The surface this binder covers on its target, a DUF6514 family protein from an uncultured Oscillibacter species, is formed by a helix, neighboring strands and a short loop. It combines nonpolar side chains with several arginines and a glutamate.

The target sequence is: MRRCLMGTARCKAQTVCYYLLVEELESGTEAYGVSVECGGEREARRRLTVSGRSVLGLIRRLIQGGVTPVALGDVVEDWLLR

The starting minibinder, 77 residues long, is: QQDSLEEFLISQIESAGVDVSELFGAPSAEEFVRLLKRRYEEIRENAPDEVKLAFRVFMENPEEGEALRRRLRERRQ

Every structure here is a prediction, and every outcome comes from computation rather than measurement. Each variant is compared with its parent, the best design so far.

What happens with serine in place of binder Gln2, which grazes target Val50, and aspartate in place of Asn61, which rests on target Cys4 and hydrogen-bonds to the backbone of target Leu5? The pair is computed to be unfavorable, and the parent stays. No reliable bound arrangement emerges, so neither change can be singled out.

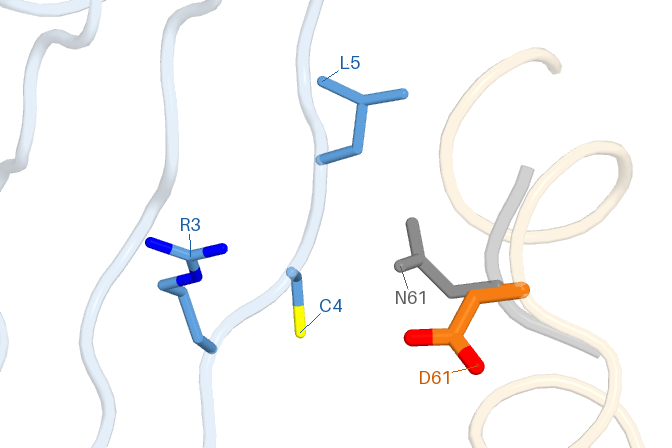
Aspartate (orange) in place of Asn61 (gray), overlaid on the parent's pose beside target Arg3, Cys4 and Leu5 (blue). Only one of the repeated predictions is pictured each time, with dashes for its possible hydrogen bonds; the text counts only contacts that most of the models share.

What about tryptophan in place of Asp3, a binder loop residue that touches target Ser51, forms a backbone hydrogen bond with Gly52 and salt-bridges to Arg53? This is computed to be strongly unfavorable. The variant cannot be placed with confidence; plausibly a bulky, uncharged ring suits this polar spot poorly.

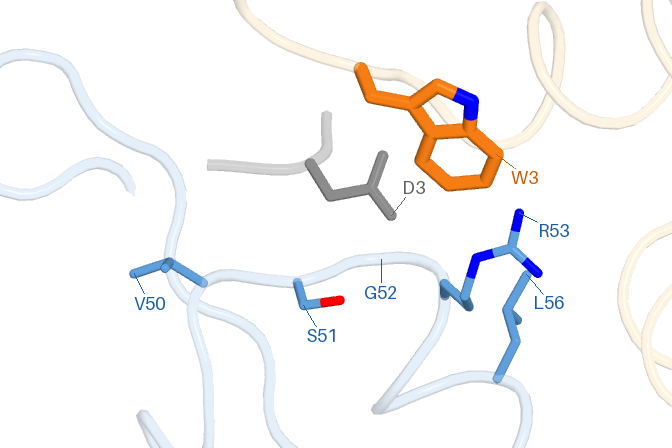
Tryptophan in place of Asp3, overlaid on the parent's pose near target Ser51, Gly52 and Arg53.

Gln12, in the binder's first helix, has no steady partner, so how does glutamate in its place fare? The change is computed to be favorable and is carried forward. Glu12 only brushes target Arg53, though opposite charges may attract even at that range. Elsewhere, binder Glu50 gains contact with target Leu56 and Gly57, while binder Asn61 loses its hydrogen bond.

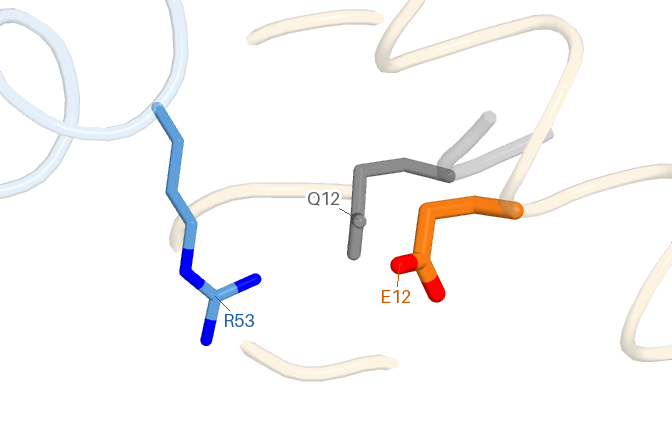
Glutamate in place of Gln12 near target Arg53, with the parent overlaid on the new pose.

Leu53, in the binder's fourth helix, lies against target Met6 and Arg60. What does lysine do in its place? It is computed to be highly unfavorable, leaving no trustworthy pose. Leucine can nestle against methionine and the hydrocarbon stem of arginine, whereas lysine probably brings a partly buried positive charge too near another.

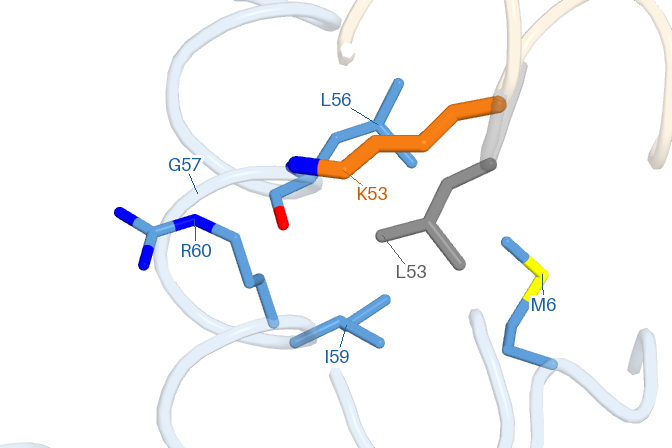
Lysine in place of Leu53, overlaid on the parent's pose among target Met6, Leu56 and Arg60.

In the same helix, Glu50 touches target Leu56 and Gly57 and salt-bridges to Arg60, while Val57 touches target Met6 and Leu20. What follows from leucine in place of Glu50 and tyrosine in place of Val57? The result is computed to be neutral, and the parent stays. The leucine meets target Arg53 and Leu56; the tyrosine meets target Cys4 and Met6 and hydrogen-bonds to Arg2. Losses around binder Asp3 and Leu5 may offset these gains.

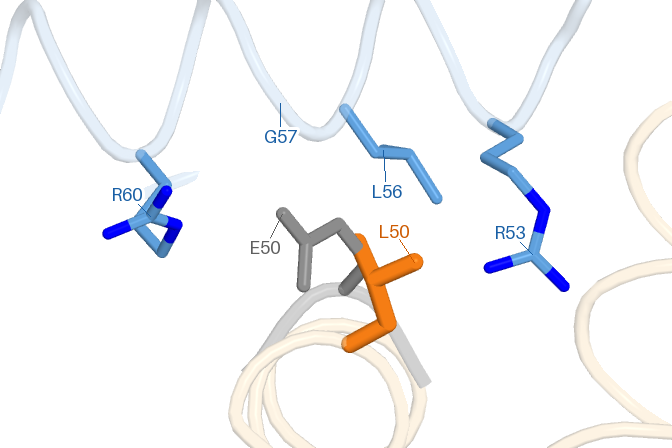
Leucine in place of Glu50, with target Arg53, Leu56, Gly57 and Arg60.

How about glutamate in place of Asp3, now hydrogen-bonded to target Ser51 and Gly52, together with arginine in place of Ala67, which sits in the fifth helix without a steady contact? This variant is computed to be favorable and becomes the parent. Glu3 keeps the backbone bond to target Gly52 and salt-bridges to Arg53, while binder Arg67 lies against target Arg2 despite their like charges. Glutamate's longer reach may help, but the two effects are not separated.

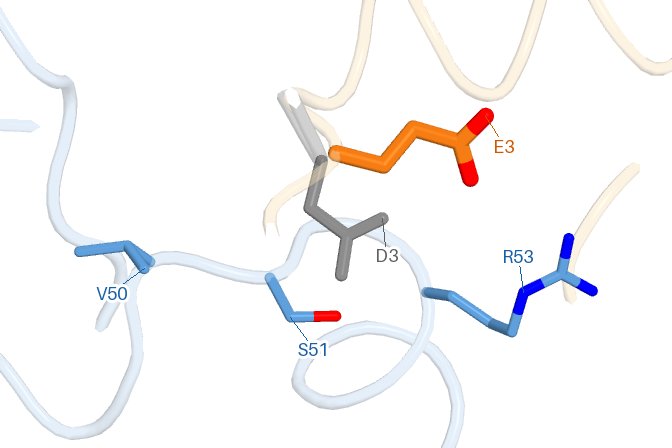
Glutamate in place of Asp3, with target Val50, Ser51 and Arg53.

Binder Glu12 now forms a salt bridge with target Arg53. What comes of arginine in its place? The reversal is computed to be unfavorable. Arg12 sits close to that same target arginine, so repulsion has probably replaced attraction.

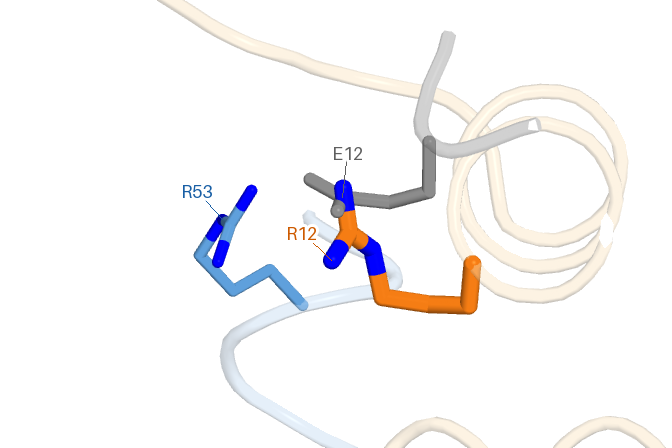
Arginine in place of Glu12, beside target Arg53.

What of methionine in place of Gln2, which rests on target Val50, and lysine in place of Glu64, a fifth-helix residue that touches target Cys4 and salt-bridges to Arg2? Together they are computed to be markedly unfavorable. Met2 touches target Thr29 and Val50. Lys64 pairs with target Glu30 but remains near Arg2, and binder Asp49 loses its hold on target Arg60 and Gln64. The charge reversal is a likely cause, though it is not isolated.

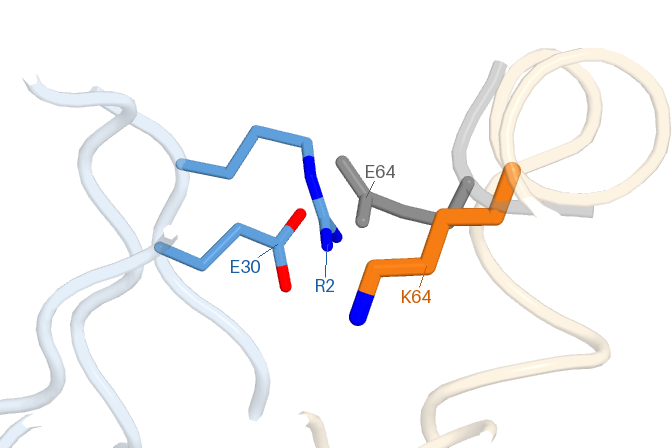
Lysine in place of Glu64 near target Arg2 and Glu30, with the parent overlaid on the new pose.

Phe8, in the binder's first helix, leans on target Arg53 and Leu56. How does lysine fare in its place? It is computed to be unfavorable by a wide margin. The pose shifts: Lys8 hydrogen-bonds to target Tyr32 and the Val50 backbone, and binder Glu3 and Leu5 lose their original backbone bonds. The ring probably supplies a broad nonpolar surface that lysine cannot replace.

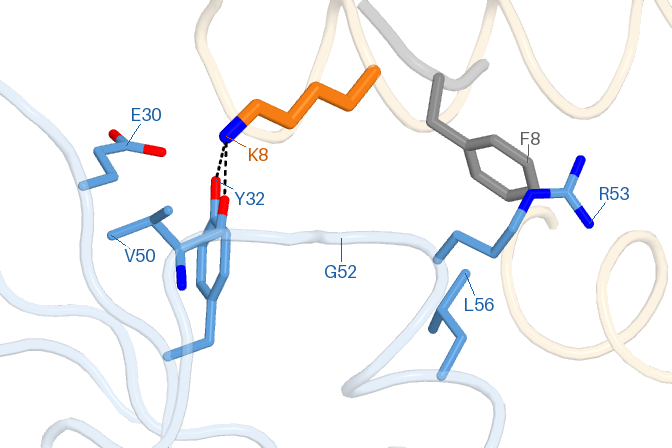
Lysine in place of Phe8, with target Tyr32, Val50, Arg53 and Leu56.

Neither Phe24, in the binder's second helix, nor Glu63, in its fifth, steadily touches the target. What happens with lysine in place of Phe24 and arginine in place of Glu63? The combination is computed to be favorable, and both changes are kept. Neither new side chain finds a steady partner, although binder Gln2 gains contact with target Thr29, and binder Glu3 a backbone bond to target Val50. The contacts offer no direct explanation.

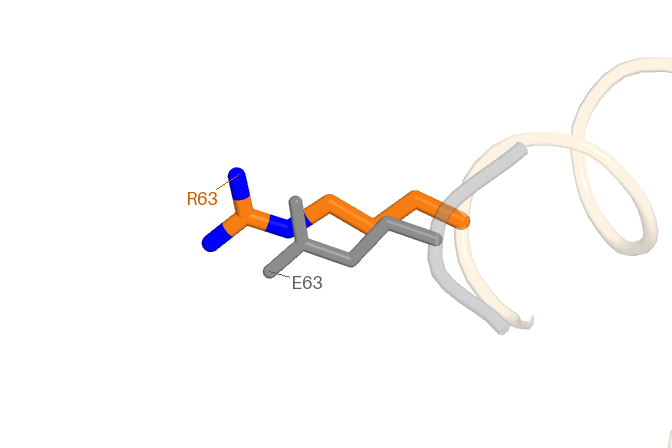
Arginine in place of Glu63, with no target residue near enough to draw.

And leucine in place of Glu3, whose backbone bonds to target Val50 and Gly52, with methionine in place of Ala54, which skims target Leu56 from the fourth helix? These changes are computed to be strongly unfavorable. Met54 settles against target Leu56, but Leu3 makes only glancing contact, without the backbone bonds. As with tryptophan, the loop may suffer from losing its acidic residue, though methionine could also contribute.

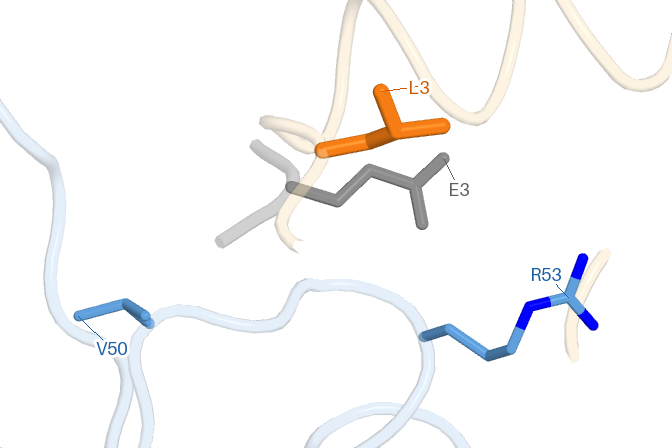
Leucine in place of Glu3, with target Val50 and Arg53.

Binder Asp49, in the fourth helix, touches target Arg60 and hydrogen-bonds to Gln64, while binder Asn61 touches target Cys4. What do serine in place of Asp49 and arginine in place of Asn61 bring? The variant is computed to be very unfavorable. Ser49 hardly reaches target Arg60, Arg61 pairs with target Glu30, and binder Glu64 loses its bridge to target Arg2. The new pairing apparently cannot repay the losses.

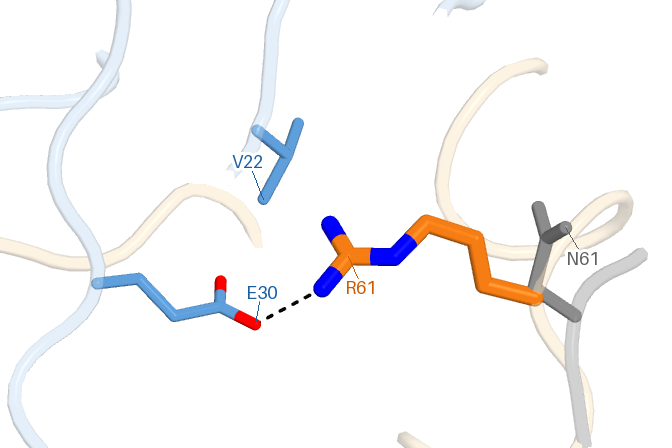
Arginine in place of Asn61 near target Val22 and Glu30, with the parent overlaid on the new pose.

Binder Leu5, in the first helix, sits among target Leu20, Tyr32, Gly52 and Leu56, its backbone hydrogen-bonded to Tyr32. What does methionine do in its place? The swap is computed to be sharply unfavorable, and no dependable pose is found. Both side chains are nonpolar, which suggests that this pocket prefers leucine's branched shape to a longer, more flexible chain.

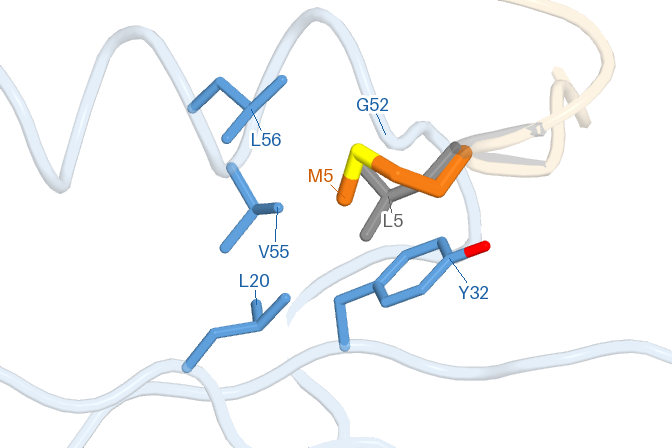
Methionine in place of Leu5, with target Leu20, Tyr32, Gly52 and Leu56.

What about glutamine in place of Glu60, a fourth-helix residue with no steady target contact? This is computed to be favorable and gives the next parent. Gln60 rests on target Cys4, which binder Asn61 now leaves. A neutral amide is probably easier than a charged carboxylate to lay against this strand.

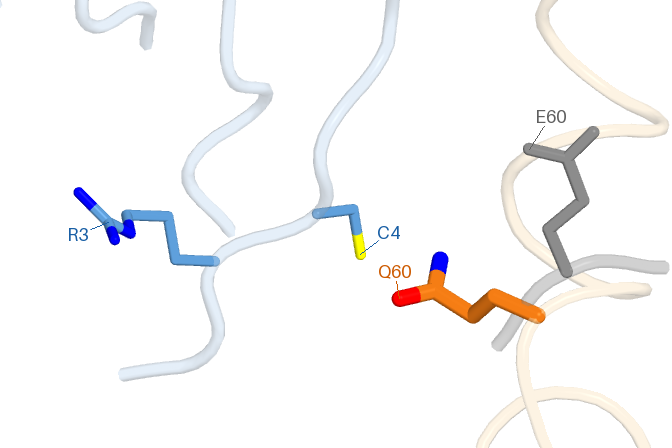
Glutamine in place of Glu60, with target Arg3 and Cys4.

How does serine in place of Gln2, still resting on target Val50, fare alone? It is computed to be neutral and is not kept. Ser2 only grazes the valine, suggesting that this contact contributes little.

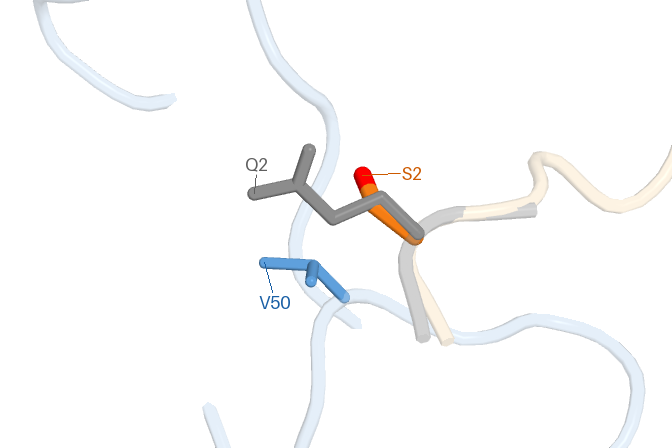
Serine in place of Gln2, beside target Val50.

And what of aspartate alone in place of Asn61, now without a steady partner? The computed outcome is essentially unchanged, and the parent stays. Asp61 finds no partner either. This change and Ser2 were unfavorable together in the starting design, perhaps because Asn61 then engaged the target.

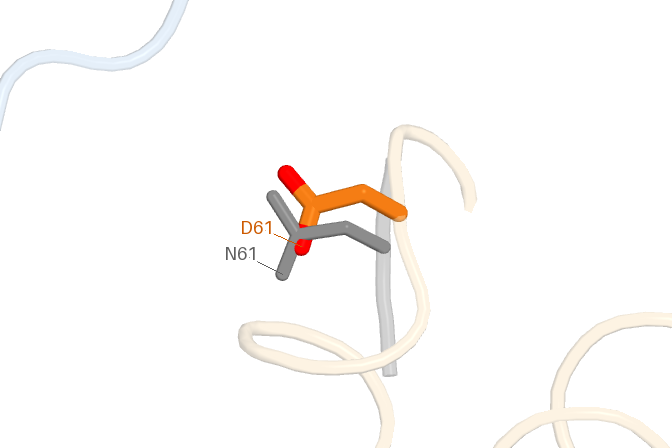
Aspartate in place of Asn61, with no target residue close enough to show.

What if aspartate in place of Asn61 comes with serine in place of Gln1, which brushes target Val50 and Ser51? The pair is computed to be neutral and is left behind. Ser1 makes a backbone hydrogen bond to target Ser51, while Asp61 stays unengaged; a bond at a presumably mobile chain end may be worth little.

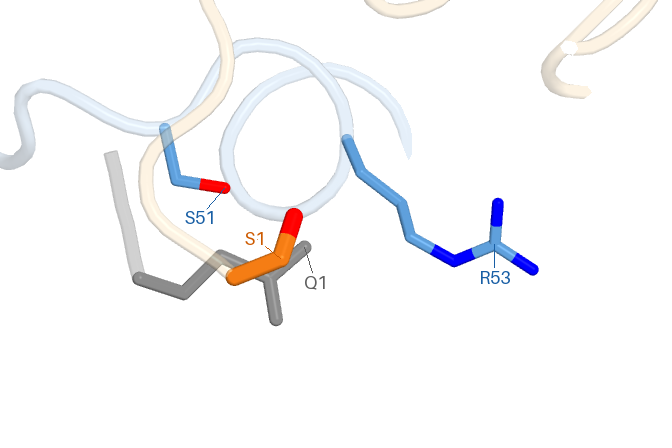
Serine in place of Gln1, with target Ser51 and Arg53.

The best design therefore carries Glu3, Glu12, Lys24, Gln60, Arg63 and Arg67. It is computed to be far more favorable than the start, with a confidently predicted interface.

Its sequence is: QQESLEEFLISEIESAGVDVSELKGAPSAEEFVRLLKRRYEEIRENAPDEVKLAFRVFMQNPREGERLRRRLRERRQ

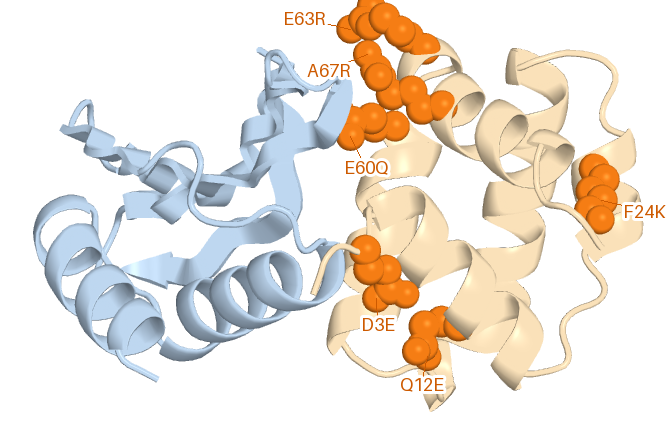
The final complex, with the target pale blue, the binder pale orange and side chains that differ from the start as orange spheres.

What, then, does this target want from a binder? The predictions favor a closely fitted nonpolar center: binder Leu5 against target Tyr32, Gly52 and Leu56, binder Phe8 over target Arg53 and Leu56, and binder Leu53 against target Met6 and Arg60. Around it they favor acids facing the target's arginines, with binder Glu3 and Glu12 at Arg53, Asp49 and Glu50 at Arg60, and Glu64 at Arg2. A backbone bond from binder Glu3 to target Gly52 and a neutral Gln60 on target Cys4 complete the preferred arrangement, in which binder positions 1, 2 and 61 tolerate some change. The predictions argue against lysine in the nonpolar center, methionine at position 5 and arginine at position 12, and, with less certainty where changes came in pairs, against large nonpolar residues at position 3 and positive charge at position 64.